Target: a Eubacteriales protein annotated as a transcriptional regulator, or possibly one domain of it.

Target sequence: MNNLFRQMLICEKKIHQIKLDSIQDDFNQNEWIIMNSLYEVQVEKVLENDAMKHPGVRCLAEMMQCTPPMISKILRGLEKKDMITRSMDQQDKRNVQVTLTEFGKEKVKEGRIVLAAYTDQIVKRFGEEKLGQIIDFMNEFYEVSKEVMNDMNTENN

Starting minibinder: MKEELKVIARYLKLFVRIRAIFLFGYVFINKKITKEEKKKALDDFFKTYRLFQEFKKFIKKLS

In silico complex, binder last:
């Protein structure tokens, strides 16, 4: 048990070291997550009519452990690179609206092409069957973990 | 019990990162993936993230 757990921690560190910015030149990993998410909303319109609660730019950044000052720093950097424009709601100065520039859209498009070529090679070399098995394993682990949490919440443990 | 919960939380955290890499590095950028498949992948990501947060919060109360 300790050996397997230790091996998983080593694997976690290796996966965490995958840097998307080494694959394309325009964005670091946090910038890429924000820019690509804006592209999906504003250009691809994937989330436009979803009844689910849609993740905003800030929500995604927080899941990647970005603080509010870090979010502000990232947005300032992207604006300085002419990738986005920011506007404040005149009635609510904390309601920052972020829009991709045409230059930003083109840079995300370029990055998506390069990253797609990289990930296609990973999928081809790793194998779609193995990838599917990993997804199934993660889904099963999620369901078991959820049952454990539910049991703890419904029992006087 | 505390050690088992910490193991589960670490696995969930690992899976959140793997799902994020998959989502932003493959799913969103692949033109062959439908909007429905993108939504499912996004939902799976957030479900895993929320469960990880629940475990993390619960473990903190025990510590």
């Amino acid at each position: 048990m300790n050996n397997l757990f230790r091996q998983m921690l080593i694997c976690e560190k290796k996966i965490h070291q995958i840097k998307l910015d080494s694959i394309q030149d325009d964005f670091n990993q946090n910038e890429w997550i924000i820019m690509n998410s804006l592209y999906e909303v504003q250009v691809e319109k994937v989330l436009e009519n979803d009844a689910m609660k849609h993740p905003g730019v800030r929500c995604l950044a927080e899941m990647m452990q970005c603080t509010p000052p870090m979010i502000s720093k990232i947005l300032r950097g992207l604006e300085k690179k002419d990738m986005i424009t920011r506007s404040m709601d005149q009635q609510d100065k904390r309601n920052v609206q972020v829009t991709l520039t045409e230059f930003g859209k083109e840079k995300v498009k370029e990055g998506r092409i390069v990253l797609a070529a990289y990930t296609d090679q990973i999928v081809k070399r790793f194998g779609e069957e193995k990838l599917g098995q990993i997804i199934d394993f993660m889904n099963e682990f999620y369901e078991v973990s959820k049952e454990v949490m539910n049991d703890m919440n419904t029992e006087n443990n | 019990m505390k050690e088992e919960l910490k193991v589960i939380a670490r696995y969930l955290k690992l899976f959140v990162r793997i799902r994020a890499i998959f989502l932003f590095g493959y799913v969103f950028i692949n033109k062959k993936i439908t909007k429905e498949e993108k939504k499912k992948a996004l939902d799976d990501f957030f479900k895993t993230y929320r469960l990880f947060q629940e475990f993390k919060k619960f473990i903190k109360k025990l510590s």

All structures and effects on binding here are computed predictions, not measurements.

Step 1 is Phe55→Tyr in the binder's second helix, where the phenylalanine rests against target Ser145 and Met149. Once this mutation is made, the binder is predicted to grip more tightly, and the variant becomes the parent. Tyr55 keeps both contacts and adds a hydrogen bond to the Ser145 backbone, a plausible source of the gain. The pose also shifts, trading several contacts and bringing binder Met1, Glu4 and Val7 against target Met152, Phe5 and Met8, respectively.

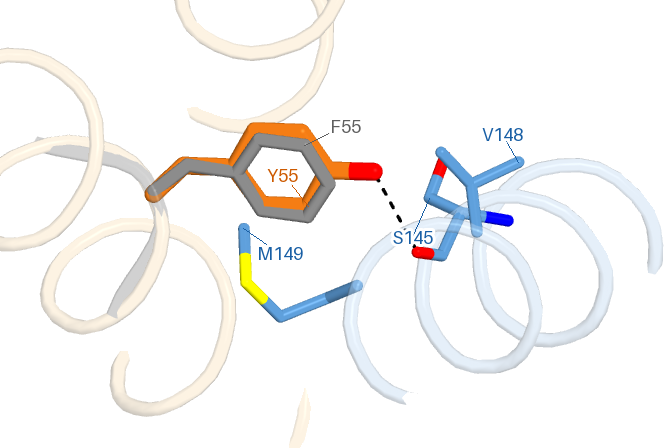
Phe55→Tyr near target Ser145 and Met149, with the old side chain gray, the new one orange and target residues blue. These views use one predicted model apiece and draw its polar contacts as dashes; some don't hold up in repeat predictions, and the text doesn't count them.

Step 2, Tyr11→Met, replaces a first-helix ring that touches target Met8, Glu12 and Phe141 and hydrogen-bonds to the backbone of the first two. The mutation likely disfavors complex formation, so the parent stays. Methionine still reaches Met8 and Phe141 but loses Glu12 and the hydrogen bonds, suggesting that hydrophobic contact alone is not enough here.

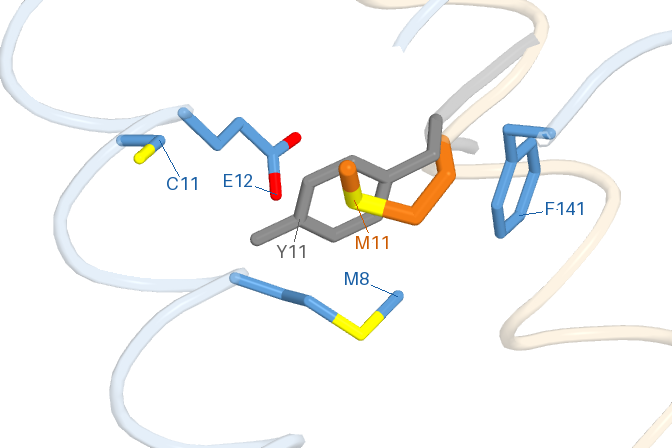
Tyr11→Met beside target Met8, Glu12 and Phe141.

Step 3 is Lys35→Met + Phe45→Lys, at second-helix positions touching target Val46 and Ile33, respectively. With this pair, affinity will probably fall sharply, and neither is kept. The binder can no longer be placed reliably. A charge beside hydrophobic Ile33 could be costly, but the two effects cannot be separated.

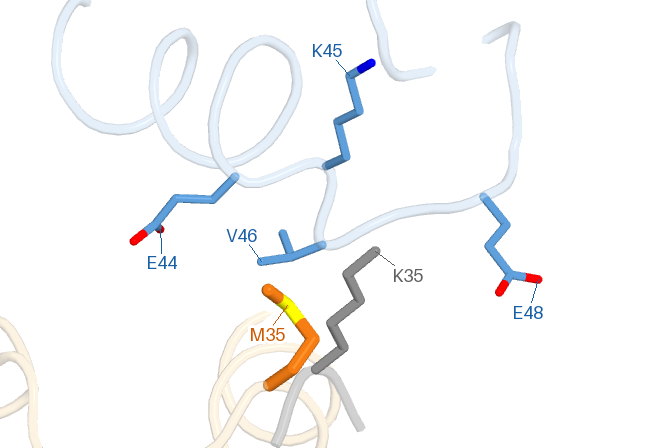
Lys35→Met near target Lys45, Val46 and Glu48.

Step 4 combines Arg10→Gln + Tyr55→Met. Binder Arg10 forms a salt bridge with target Glu12, while Tyr55 meets target Ser145 and Met149. Owing to these mutations, the modelled complex weakens, and the parent stands. Gln10 touches Glu12 without the charge pairing, and Met55 retains only Met149. Losing either the salt bridge or the Ser145 hydrogen bond could account for the decline.

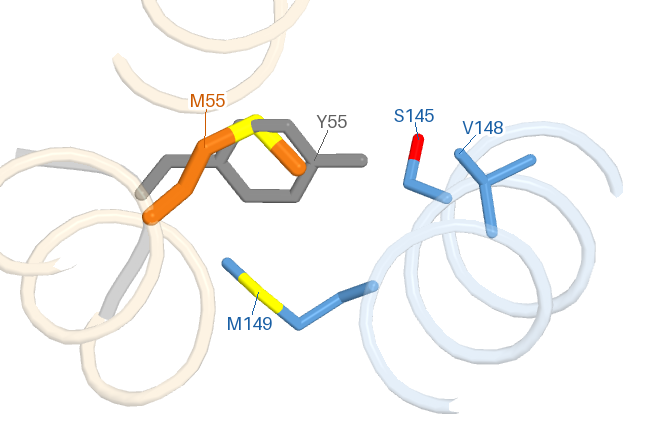
Tyr55→Met beside target Ser145, Val148 and Met149.

Step 5 is Leu5→Met + Phe15→Val in the first helix. Leu5 grazes target Val148 and Met152, and Phe15 lies against target Met138 and Phe141. This pair within the binding region is predicted to disfavor binding and is dropped. Met5 settles against Met152, but both Val15 and binder Ile8 lose Phe141. Valine may underfill this hydrophobic patch, though it is not tested alone.

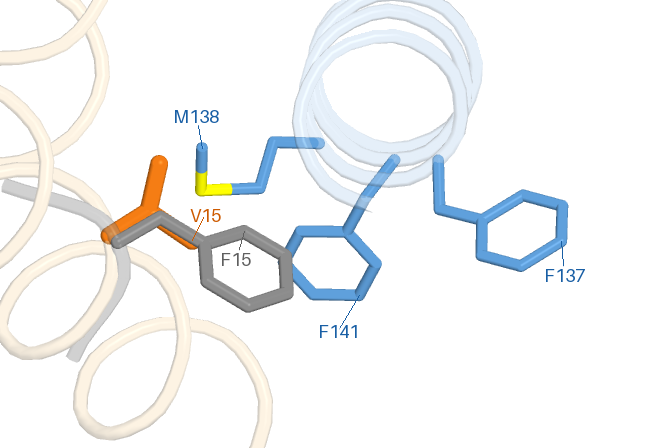
Phe15→Val near target Phe137, Met138 and Phe141.

Step 6, Tyr49→Trp, changes a second-helix residue that hydrogen-bonds to target Asn30 and touches Ile33 and Met64. Here is what the mutation does: it leaves predicted affinity about unchanged, and the parent stays. Tryptophan gives up those contacts for a hydrogen bond to the Met64 backbone, perhaps a roughly even trade.

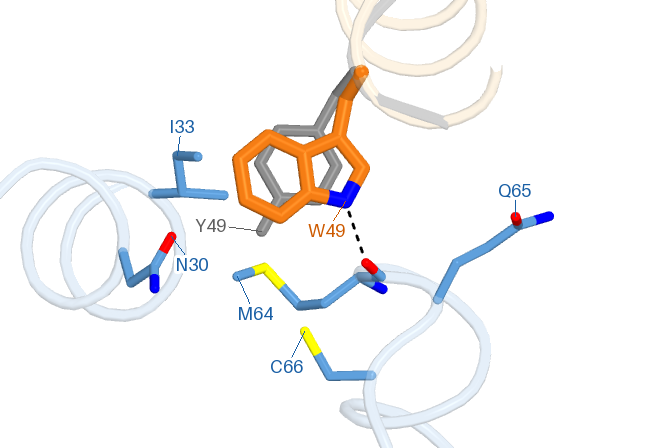
Tyr49→Trp among target Asn30, Ile33 and Met64.

Step 7 is Leu51→Phe, where the second helix nestles among target Tyr142, Ser145, Lys146 and Met149. Once it is made, the binder is expected to grip far more loosely than the parent, so leucine stays. No dependable binding arrangement emerges, possibly because the larger, rigid ring does not fit the site.

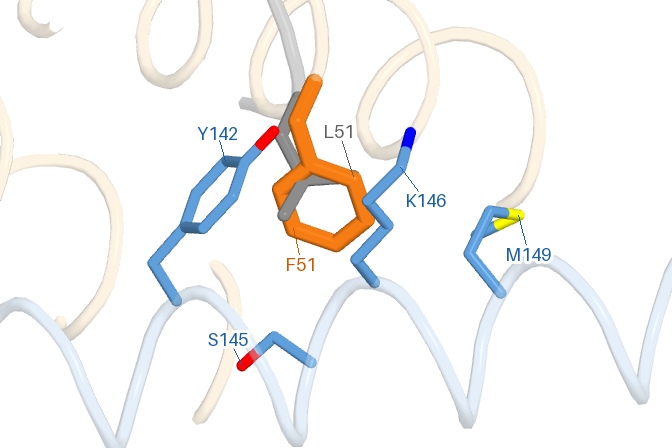
Leu51→Phe overlaid on the parent's pose, with target Tyr142, Ser145, Lys146 and Met149.

Step 8, Phe22→Ile, replaces a first-helix ring contacting target Thr119, Ile122 and Leu131. It likely disfavors complex formation and is not kept. Isoleucine retains only Leu131, apparently lacking the reach to span the patch.

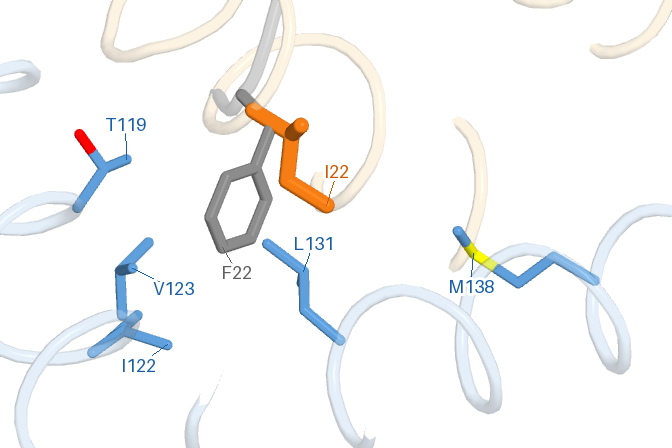
Phe22→Ile near target Thr119, Ile122 and Leu131.

Step 9 makes the same swap nearby, Phe24→Ile, against target Trp32, Ile33 and Asn36. In this case affinity will probably stay put, and the parent is retained. Isoleucine keeps those partners and adds target Arg112 and Leu115, while binder Arg17 and Tyr49 lose contacts. The changes may offset each other, and an aromatic ring seems optional here.

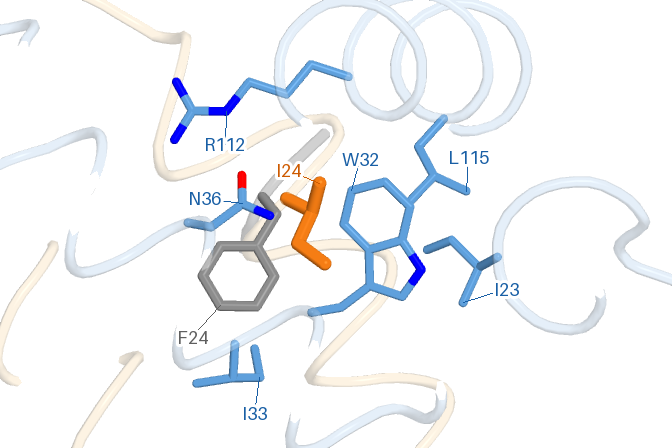
Phe24→Ile among target Trp32, Ile33, Asn36, Arg112 and Leu115.

Step 10 is Val16→Ile + Leu51→Met. Val16, in the first helix, only brushes target Gln29, while Leu51 occupies its site between target Tyr142 and Met149. Owing to the pair, the predicted complex weakens greatly, and both are discarded. The binder's placement becomes uncertain. Together with step 7, this suggests that position 51 needs leucine's shape, although Ile16 may contribute.

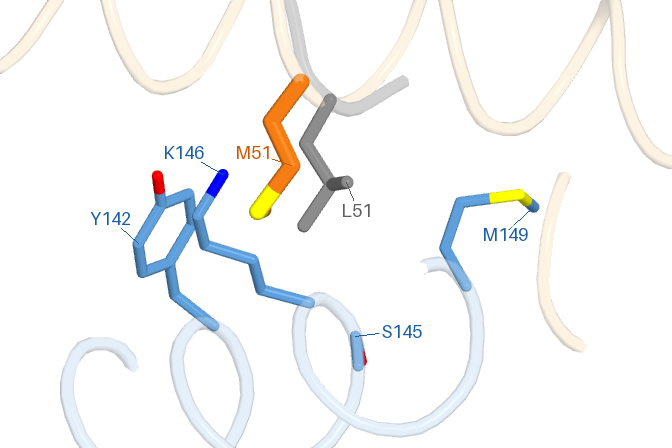
Leu51→Met overlaid on the parent's pose, with target Tyr142, Ser145, Lys146 and Met149.

Step 11, Met1→Phe, alters the binder's N-terminal residue, which leans on target Met152. At this edge of the binding region, the mutation is computed to disfavor binding, so methionine stays. Phenylalanine finds no lasting partner, and the pose shifts, taking binder Glu4 and Val7 off target Phe5. A flexible side chain may reach Met152 more easily.

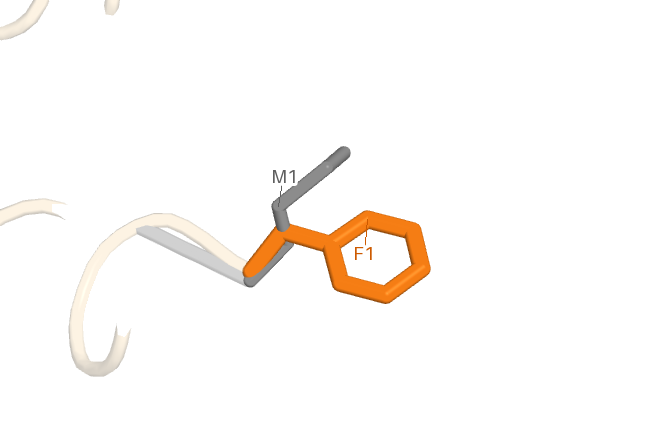
Met1→Phe, with the parent overlaid on the new pose.

Step 12 is Arg10→Pro, at the salt bridge with target Glu12. Here is its predicted effect: much lower affinity, leaving the parent in place. No reliable bound structure results. Proline removes the positive charge and lacks the backbone NH that a helix uses for hydrogen bonding, so it may also distort the first helix.

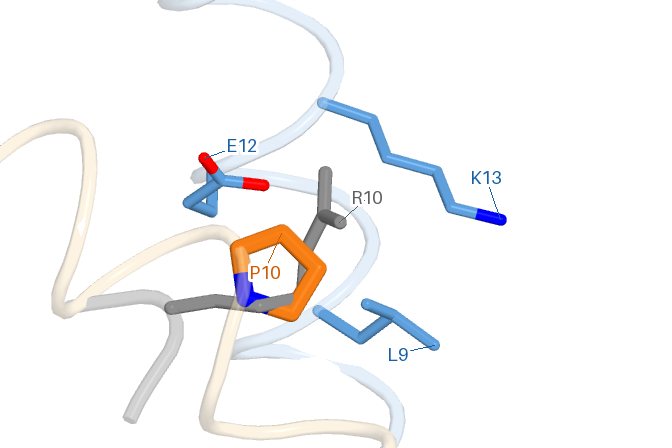
Arg10→Pro overlaid on the parent's pose, with target Leu9, Glu12 and Lys13.

Step 13, Tyr11→Lys, returns to the ring held by target Met8, Glu12 and Phe141. Once it is made, the binder is predicted to hold on more loosely than the parent, which is kept. In a shifted pose, lysine touches target Phe5 and Phe141 and forms no salt bridge with Glu12. As with methionine, the missing ring and hydrogen bonds are the likely cost.

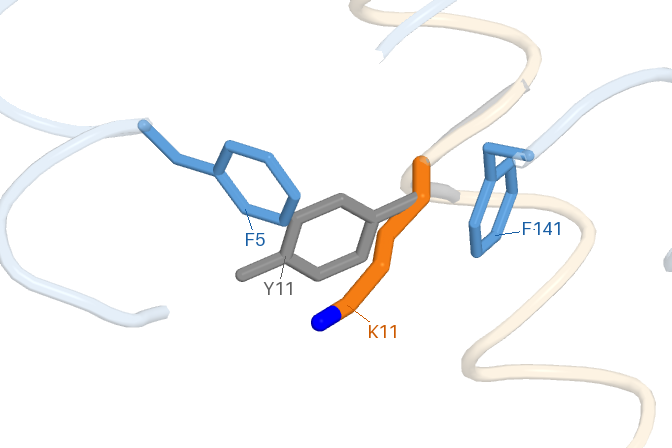
Tyr11→Lys near target Phe5 and Phe141, with the parent overlaid on the new pose.

Step 14 is Glu4→Pro, at a binder position touching target Met1 and Phe5. It likely leaves complex formation about unaffected and is not carried forward. Proline keeps the Phe5 contact. Helices generally tolerate proline in their first turn, which may explain the contrast with position 10.

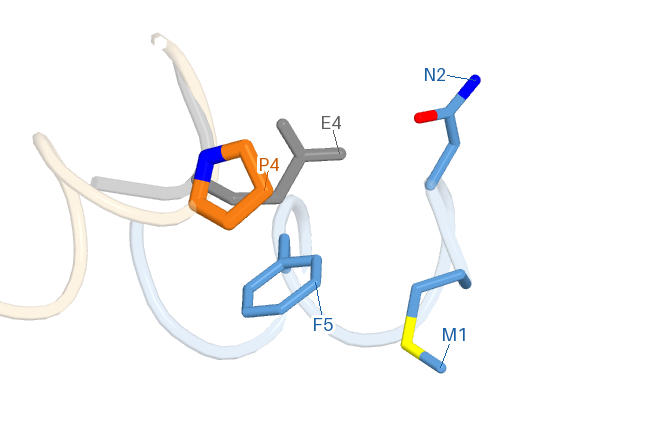
Glu4→Pro beside target Met1, Asn2 and Phe5.

Step 15 pairs Ile29→Glu + Glu54→Gln. Ile29, late in the first helix, touches target Ala116, and Glu54, in the second, touches target Met149. With both mutations, affinity will probably increase, and this variant becomes the parent. Glu29 keeps Ala116 and adds target Arg112, while Gln54 only skims Met149. A backbone hydrogen bond to target Thr119 passes from binder Gly25 to Tyr26. A negative charge near Arg112 may help, but no salt bridge is seen and neither mutation is tested alone.

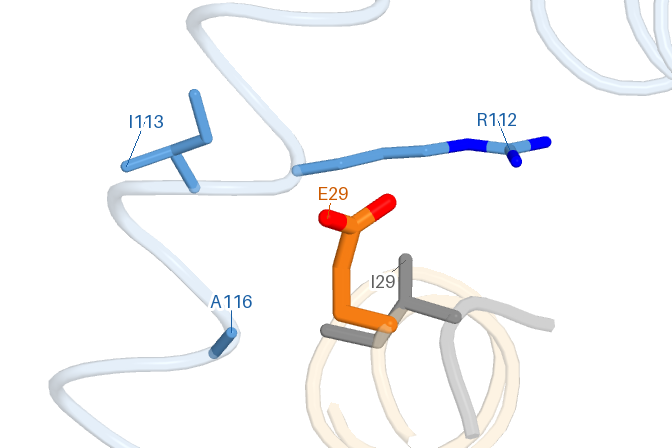
Ile29→Glu near target Arg112, Ile113 and Ala116.

Step 16, Gly25→Ala, adds a methyl group where the first helix lightly meets target Arg112, Leu115, Ala116 and Thr119. Owing to this mutation, the modelled complex weakens, and glycine stays. Alanine contacts Leu115 and Ala116, but binder Tyr26 loses its hydrogen bond to Thr119, and binder Ile21 and Phe28 lose contacts too. The methyl may prevent the helix from approaching closely.

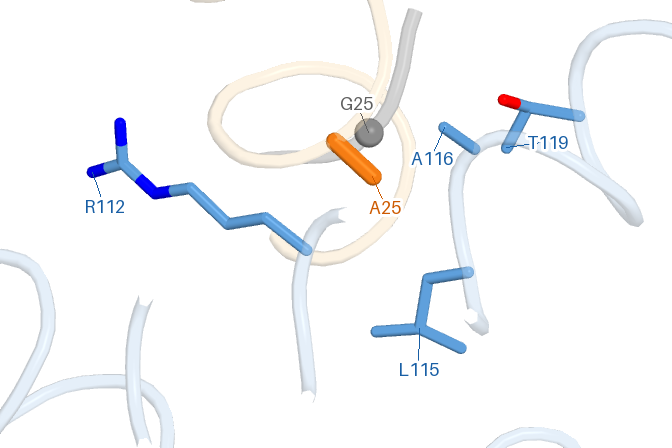
Gly25→Ala among target Arg112, Leu115, Ala116 and Thr119.

Step 17 is Lys38→Met in the second helix. This lysine has no consistent target partner in the parent, though it pairs with target Glu40 in the starting design. The mutation is predicted to disfavor binding strongly and is dropped. Methionine just brushes Glu40, and contacts elsewhere are both gained and lost. They do not explain so large an effect.

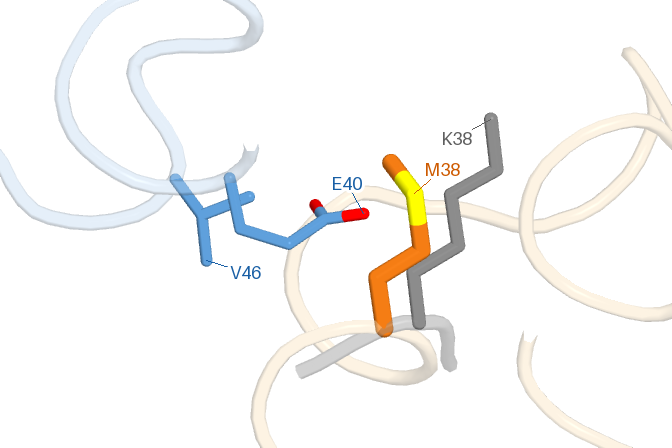
Lys38→Met near target Glu40 and Val46.

The best design is the parent from step 15, carrying Ile29→Glu + Glu54→Gln + Phe55→Tyr. It is predicted to bind far better than the start, with a confidently modelled interface.

Final sequence: MKEELKVIARYLKLFVRIRAIFLFGYVFENKKITKEEKKKALDDFFKTYRLFQQYKKFIKKLS

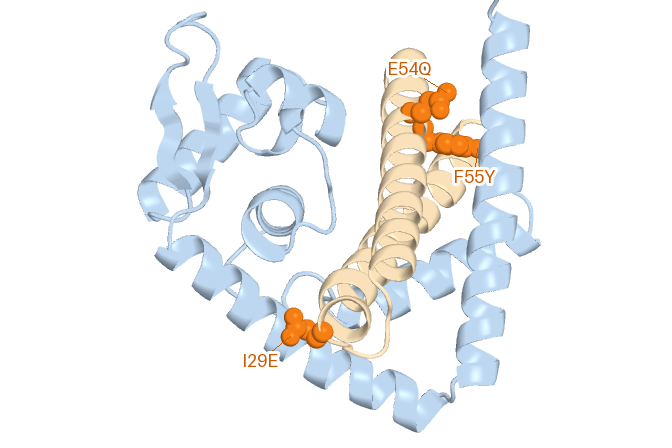
The final complex, with the target pale blue, the binder pale orange and the mutated side chains as orange spheres.

Against this target, the predictions favor broad hydrophobic packing secured by a few polar anchors. Binder positions 11 and 55 prefer tyrosine, which both packs and hydrogen-bonds to the target backbone at Met8 and Ser145. Binder Leu51 suits the site beside target Tyr142, Phe22 reaches target Thr119 and Ile122, and Met1 meets target Met152. Paired mutations more tentatively support large hydrophobic residues at binder positions 15 and 45. Among polar residues, the predictions favor binder Arg10 opposite target Glu12, Glu29 together with Gln54, and Lys38 for reasons that remain unclear.

Binder positions 4, 24 and 49 tolerate proline, isoleucine and tryptophan, respectively, without predicted gain. The changes to avoid are shrinking the rings at positions 11 and 22, reshaping Leu51, adding bulk at Gly25 and placing proline well inside the first helix.